Designing a minibinder against porphobilinogen deaminase

The binder covers a patch of beta strands and a neighbouring helix on porphobilinogen deaminase from Mycobacteriales, an enzyme of tetrapyrrole biosynthesis.

Target sequence: MECRSGDTELISVLSELDDADTRAAVTAERILLAELEAGCSAPVGAIAEVVESIDEDGNVFEELSLRGCVATLDGSDVIRASGIGTPDRAADLGVSVAAELFELGARELLVERGSEE

The 72-residue starting binder: QLIVIDIEIRAKNDLPLEEIVRITRAEARRRGLHWRILYKRERLPDGRILIRAEIMFGEPGRPFHRREIERQ

Every structure and outcome here is computed, and none has been confirmed by experiment. Each round makes replacements in the baseline, the best binder so far.

Q: So if I introduce I to L at position 37, does predicted binding go down?

A: No, it holds steady. This second-strand residue keeps its backbone hydrogen bond to target I54, and leucine adds side-chain contact there without clear benefit. The baseline stays.

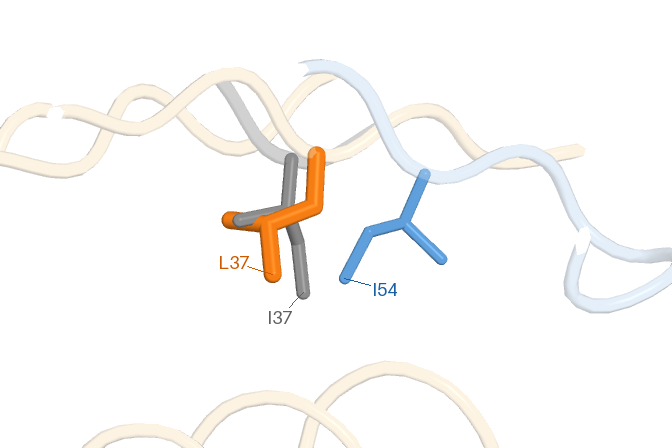
I to L at position 37 beside target I54, with the old side chain gray, the new orange and target residues blue. Each close-up shows one of several predicted models, with close polar atoms joined by dashes; the text follows the consensus of the predictions, so the two can differ.

Q: What's the predicted outcome of R to N at position 36, R to H at 66, R to F at 71 and Q to D at 72?

A: A large reduction, so none is kept. The original arginines pair with target E63, S82 and L104, through charge or hydrogen bonds. The variant cannot be placed reliably, and no single replacement can be blamed.

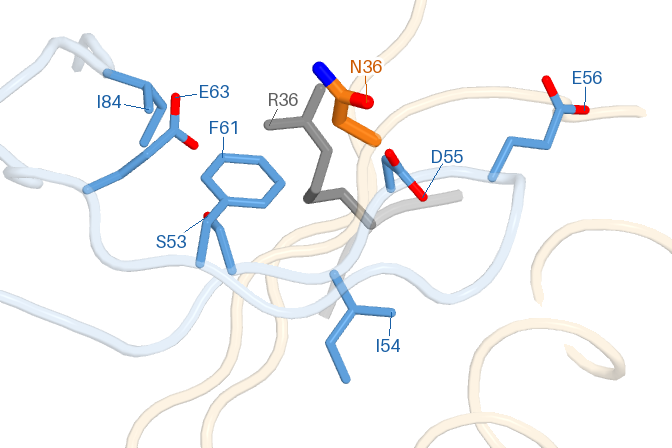
R to N at position 36, near target D55, F61 and E63.

Q: How are I to L at position 37, R to A at 66, I to P at 69 and R to A at 71 expected to compare with the baseline?

A: Likely comparable, and the baseline stands. Positions 69 and 71 let go of target L104, while binder L38 and M56 reach target I84, perhaps compensating. Alanine at 66 preserves the backbone bond to target S82.

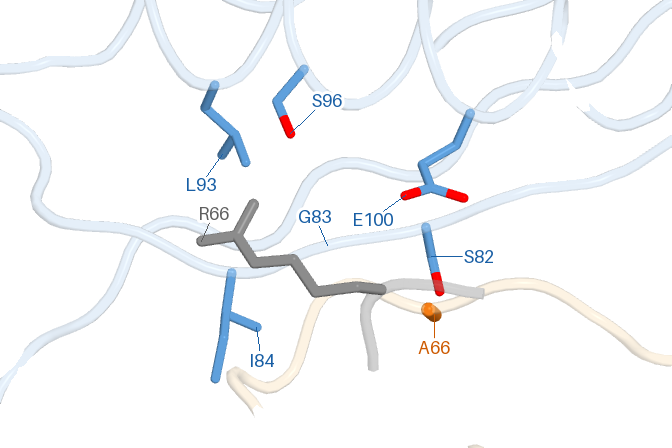
R to A at position 66, near target S82, G83 and I84.

Q: So if I introduce I to R at position 69, does predicted binding fall?

A: No, it goes up, making a new baseline. On the fourth strand, isoleucine rests against target L104. Arginine forms a salt bridge with target D77, lies along I79 and hydrogen-bonds to the L104 backbone. Its long stem and charged tip seem to suit this partly greasy, partly acidic spot.

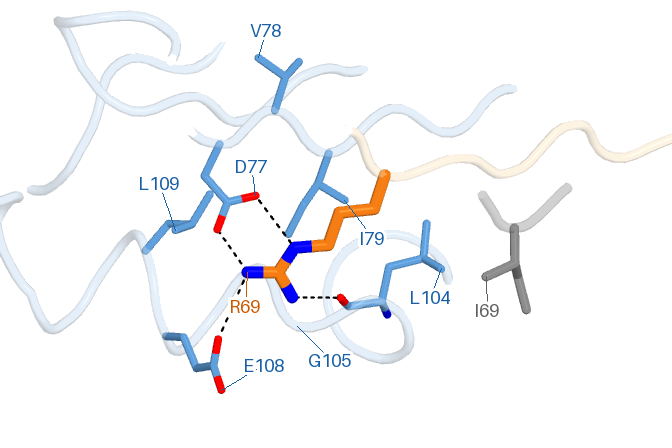
I to R at position 69 near target D77, I79 and L104, with the old binder overlaid on the new pose.

Q: What's the predicted outcome of R to V at position 69?

A: A reduction, so arginine stays. Valine touches target I79 and L104 but cannot make the salt bridge or hydrogen bond, suggesting that hydrophobic contact alone is second best here.

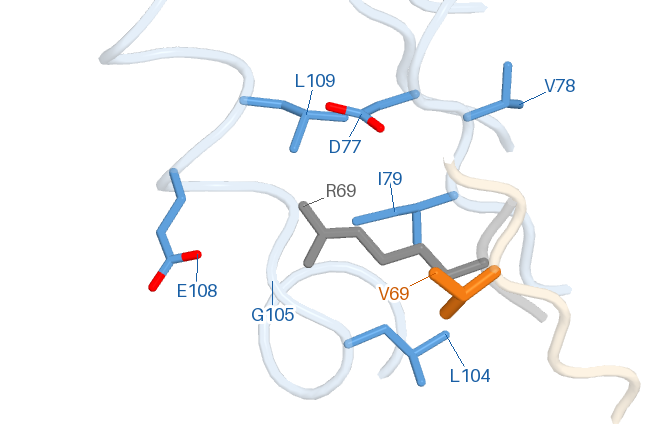
R to V at position 69, near target D77, I79 and L104.

Q: How is R to M at position 36 expected to compare with the baseline?

A: Likely impaired, and it is dropped. Arginine lies against target D55, F61 and I84 and forms a salt bridge with E63. Uncharged methionine only grazes I54 and I84, so losing both charge pairing and packing probably explains the decline.

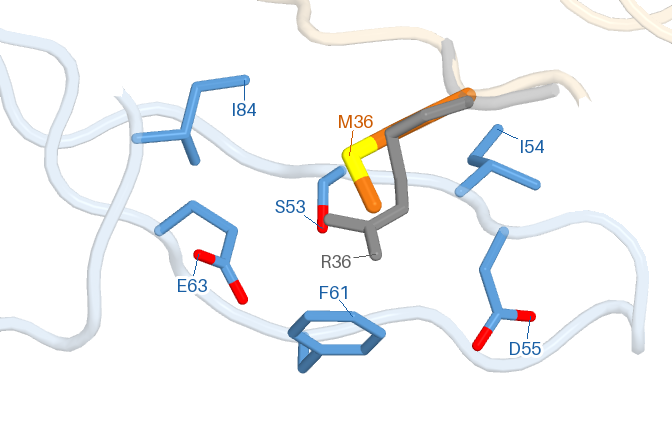
R to M at position 36, near target F61, E63 and I84.

Q: So if I introduce E to N at position 68, does predicted binding weaken?

A: No, it holds steady, leaving the baseline unchanged. The salt bridge and packing with target R80 go, but the backbone bond survives. That charge pair appears dispensable.

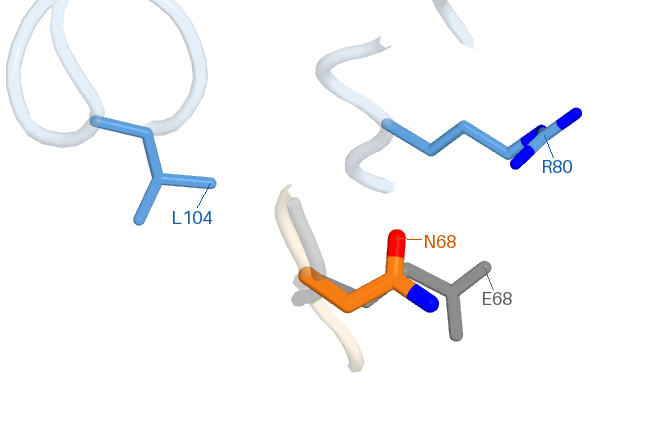
E to N at position 68, near target R80 and L104.

Q: What's the predicted outcome of K to R at position 40, E to P at 54, M to T at 56 and H to R at 65?

A: A large reduction, with no dependable pose, and the set is discarded. In the baseline, binder K40 pairs with target E49 and binder H65 with target E100. Proline lacks a backbone NH and could disrupt the binder's third strand, though its effect is not isolated.

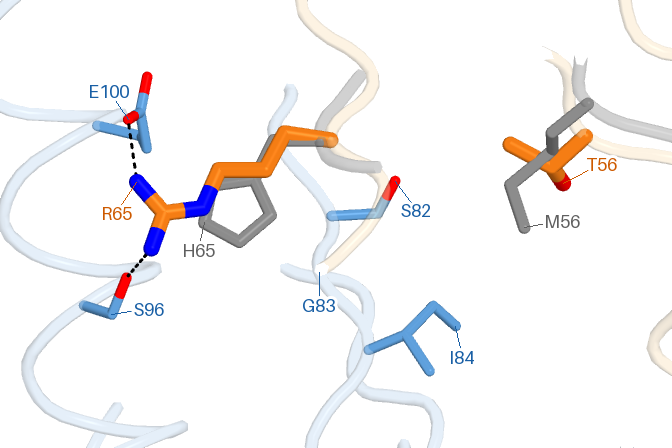
H to R at position 65 and M to T at 56, near target G83, I84 and E100.

Q: How is W to K at position 35 expected to compare with the baseline?

A: Likely severely impaired, so tryptophan stays. Its broad ring on the second strand covers target I54, D55 and E56. Lysine yields no trustworthy pose despite the nearby acids, suggesting that ring packing matters more than positive charge.

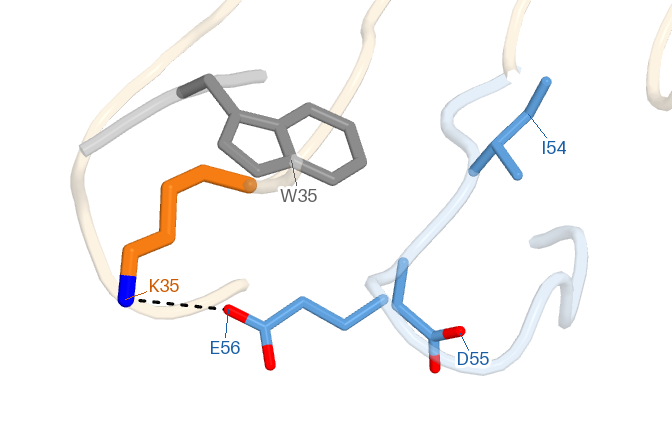
W to K at position 35, near target I54, D55 and E56.

Q: So if I introduce R to V at position 67, does predicted binding go down?

A: No, it rises, and this becomes the baseline. Salt bridges to target E100 and E103 disappear, while valine keeps contact with E100 and L104 and adds A81. A compact side chain that favors strands may fit better between the target's sheet and helix.

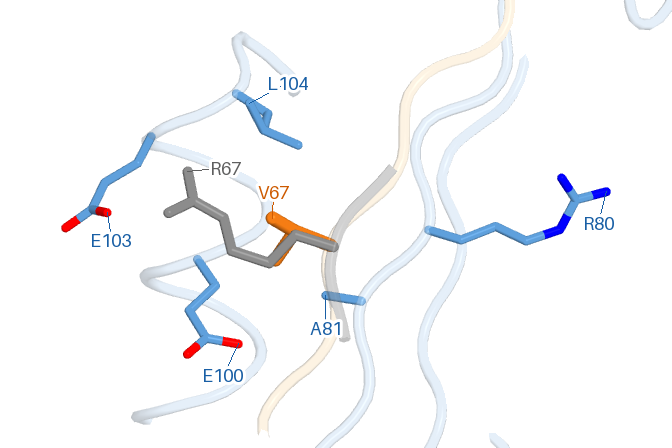
R to V at position 67, near target A81, E100, E103 and L104.

Q: What's the predicted outcome of R to S at position 66?

A: No meaningful shift, and the baseline stays. Serine keeps the backbone bond to target S82 and adds another hydrogen bond to it. The backbone seems to do the main work here.

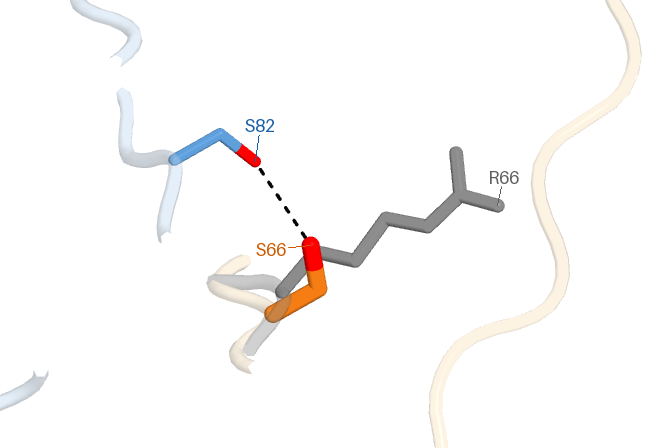
R to S at position 66, beside target S82.

Q: How are L to M at position 2, Y to F at 39, H to N at 65 and E to Y at 68 expected to compare with the baseline?

A: Likely improved, and all are carried forward. Phenylalanine gives up a hydrogen bond to target E52 but reaches hydrophobic V60. Asparagine retains the bond to target E100, tyrosine lies against target R80, and position 2 stays clear of the interface. Extra aromatic packing may help, but the credit cannot be divided.

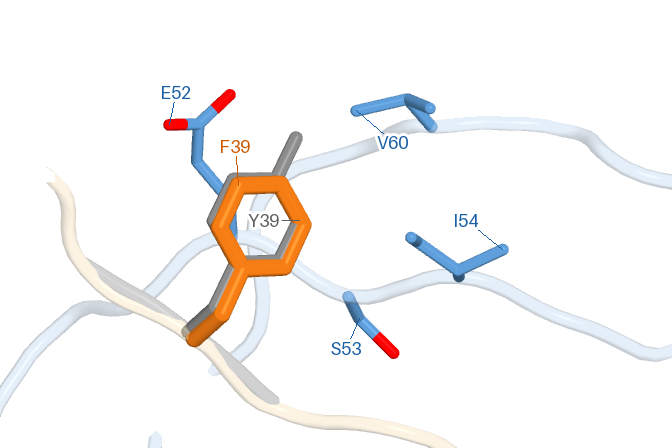
Y to F at position 39, near target E52, I54 and V60.

Q: So if I introduce G to V at position 58, does predicted binding drop?

A: No, it holds steady, and glycine stays. Neither residue makes lasting contact with the target from this third-strand position.

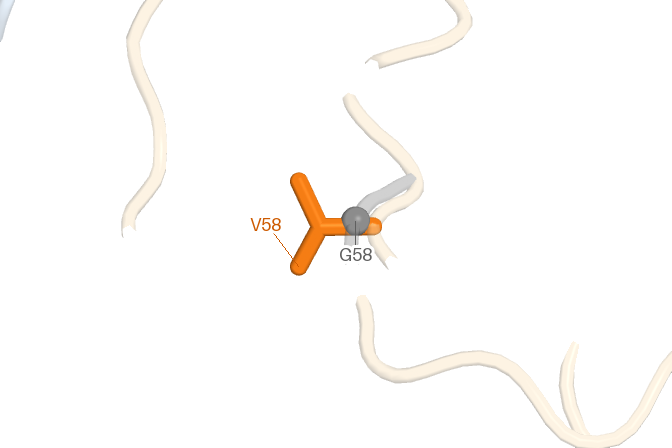
G to V at position 58, with no target residue close enough to draw.

Q: What's the predicted outcome of R to L at position 25, F to I at 39, K to H at 40 and R to K at 69?

A: A reduction, so the baseline stands. Leucine loses a faint touch on target E56, and isoleucine stops packing against target E52 and V60. Histidine trades the salt bridge with target E49 for a hydrogen bond, while lysine pairs with target E108 instead of D77. Any of these could contribute.

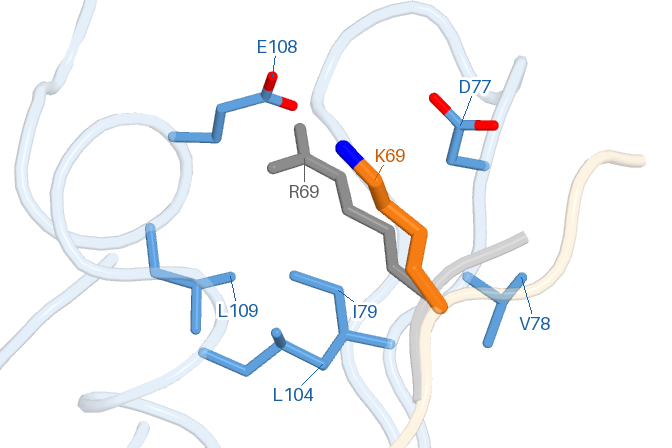
R to K at position 69, near target D77, I79 and E108.

Q: How are N to R at position 65, V to R at 67, Y to F at 68 and R to I at 69 expected to compare with the baseline?

A: Likely far weaker, and none is kept. The new arginines form salt bridges on the target's helix, and phenylalanine still lies against target R80, but contact with target A81 and D77 is lost. Undoing the earlier gains at 67 and 69 plausibly accounts for part of the fall.

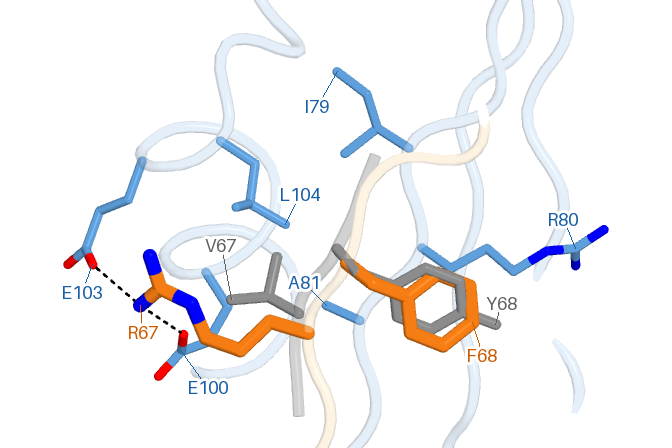
V to R at position 67 and Y to F at 68, near target R80, A81 and E100.

Q: So if I introduce Q to N at position 72, does predicted binding go down?

A: No, it stays level, as does the baseline. This terminal residue keeps its backbone bond to target S76 and swaps packing there for a hydrogen bond to the G75 backbone, apparently an even trade.

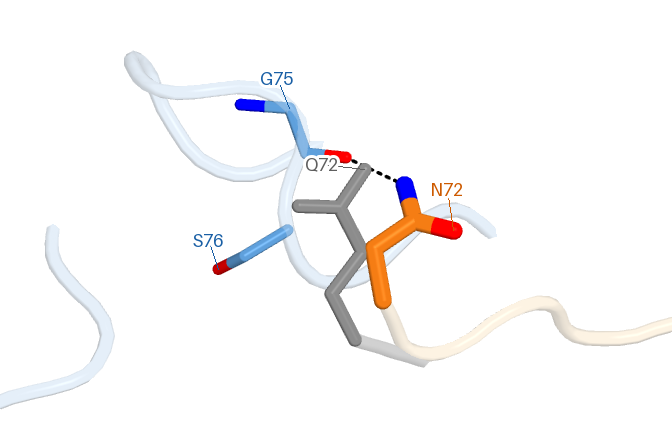
Q to N at position 72, near target G75 and S76.

Q: What's the predicted outcome of L to R at position 38, R to Y at 41, M to L at 56 and V to I at 67?

A: A large reduction, and the set is dropped. The binder shifts: position 38 loses target S53, position 41 its salt bridge with target E52, position 56 its faint touch on target I84, and position 67 target A81 and L104. Placing a charge against hydrophobic target V51 and I84 may be costly, but the cause is unresolved.

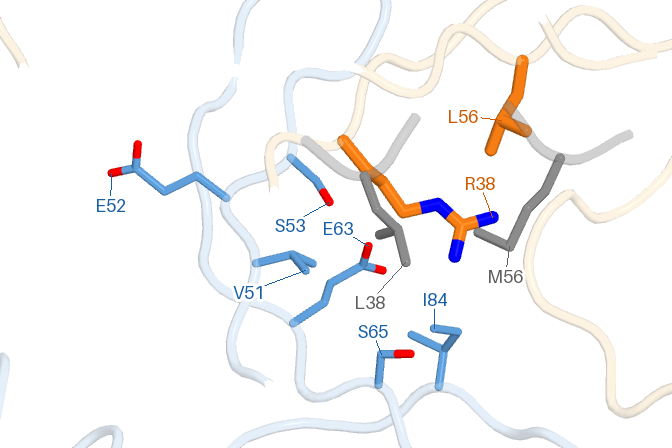
L to R at position 38 and M to L at 56, near target V51, S53 and I84.

The best design carries M2, F39, N65, V67, Y68 and R69. It has a confidently modelled interface and is predicted to bind far better than the start.

Final sequence: QMIVIDIEIRAKNDLPLEEIVRITRAEARRRGLHWRILFKRERLPDGRILIRAEIMFGEPGRPFNRVYRERQ

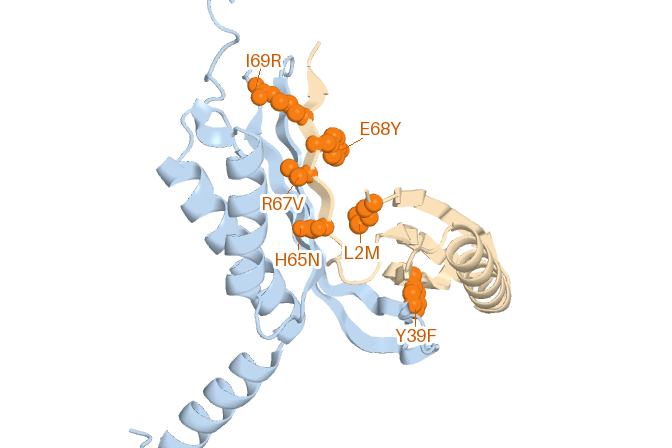
The final complex, with the target pale blue, the binder pale orange and side chains that differ from the start as orange spheres.

The predictions favor a binder whose second strand pairs with the target backbone at E52 and I54, and whose fourth pairs along S76 to S82. On the second strand, they favor the large ring of W35 and an R36 that reaches target E63. L38, F39, K40 and R41 complete that side with hydrophobic packing and salt bridges, though none is tested alone.

On the fourth strand, they favor compact valine at 67, against target A81 and L104, and arginine at 69, reaching target D77. Binder positions 37, 58, 66, 68 and 72 tolerate the single replacements tried. The predictions argue against lysine at 35, methionine at 36, short hydrophobic residues at 69, and adding positive charge simply because target acids are nearby.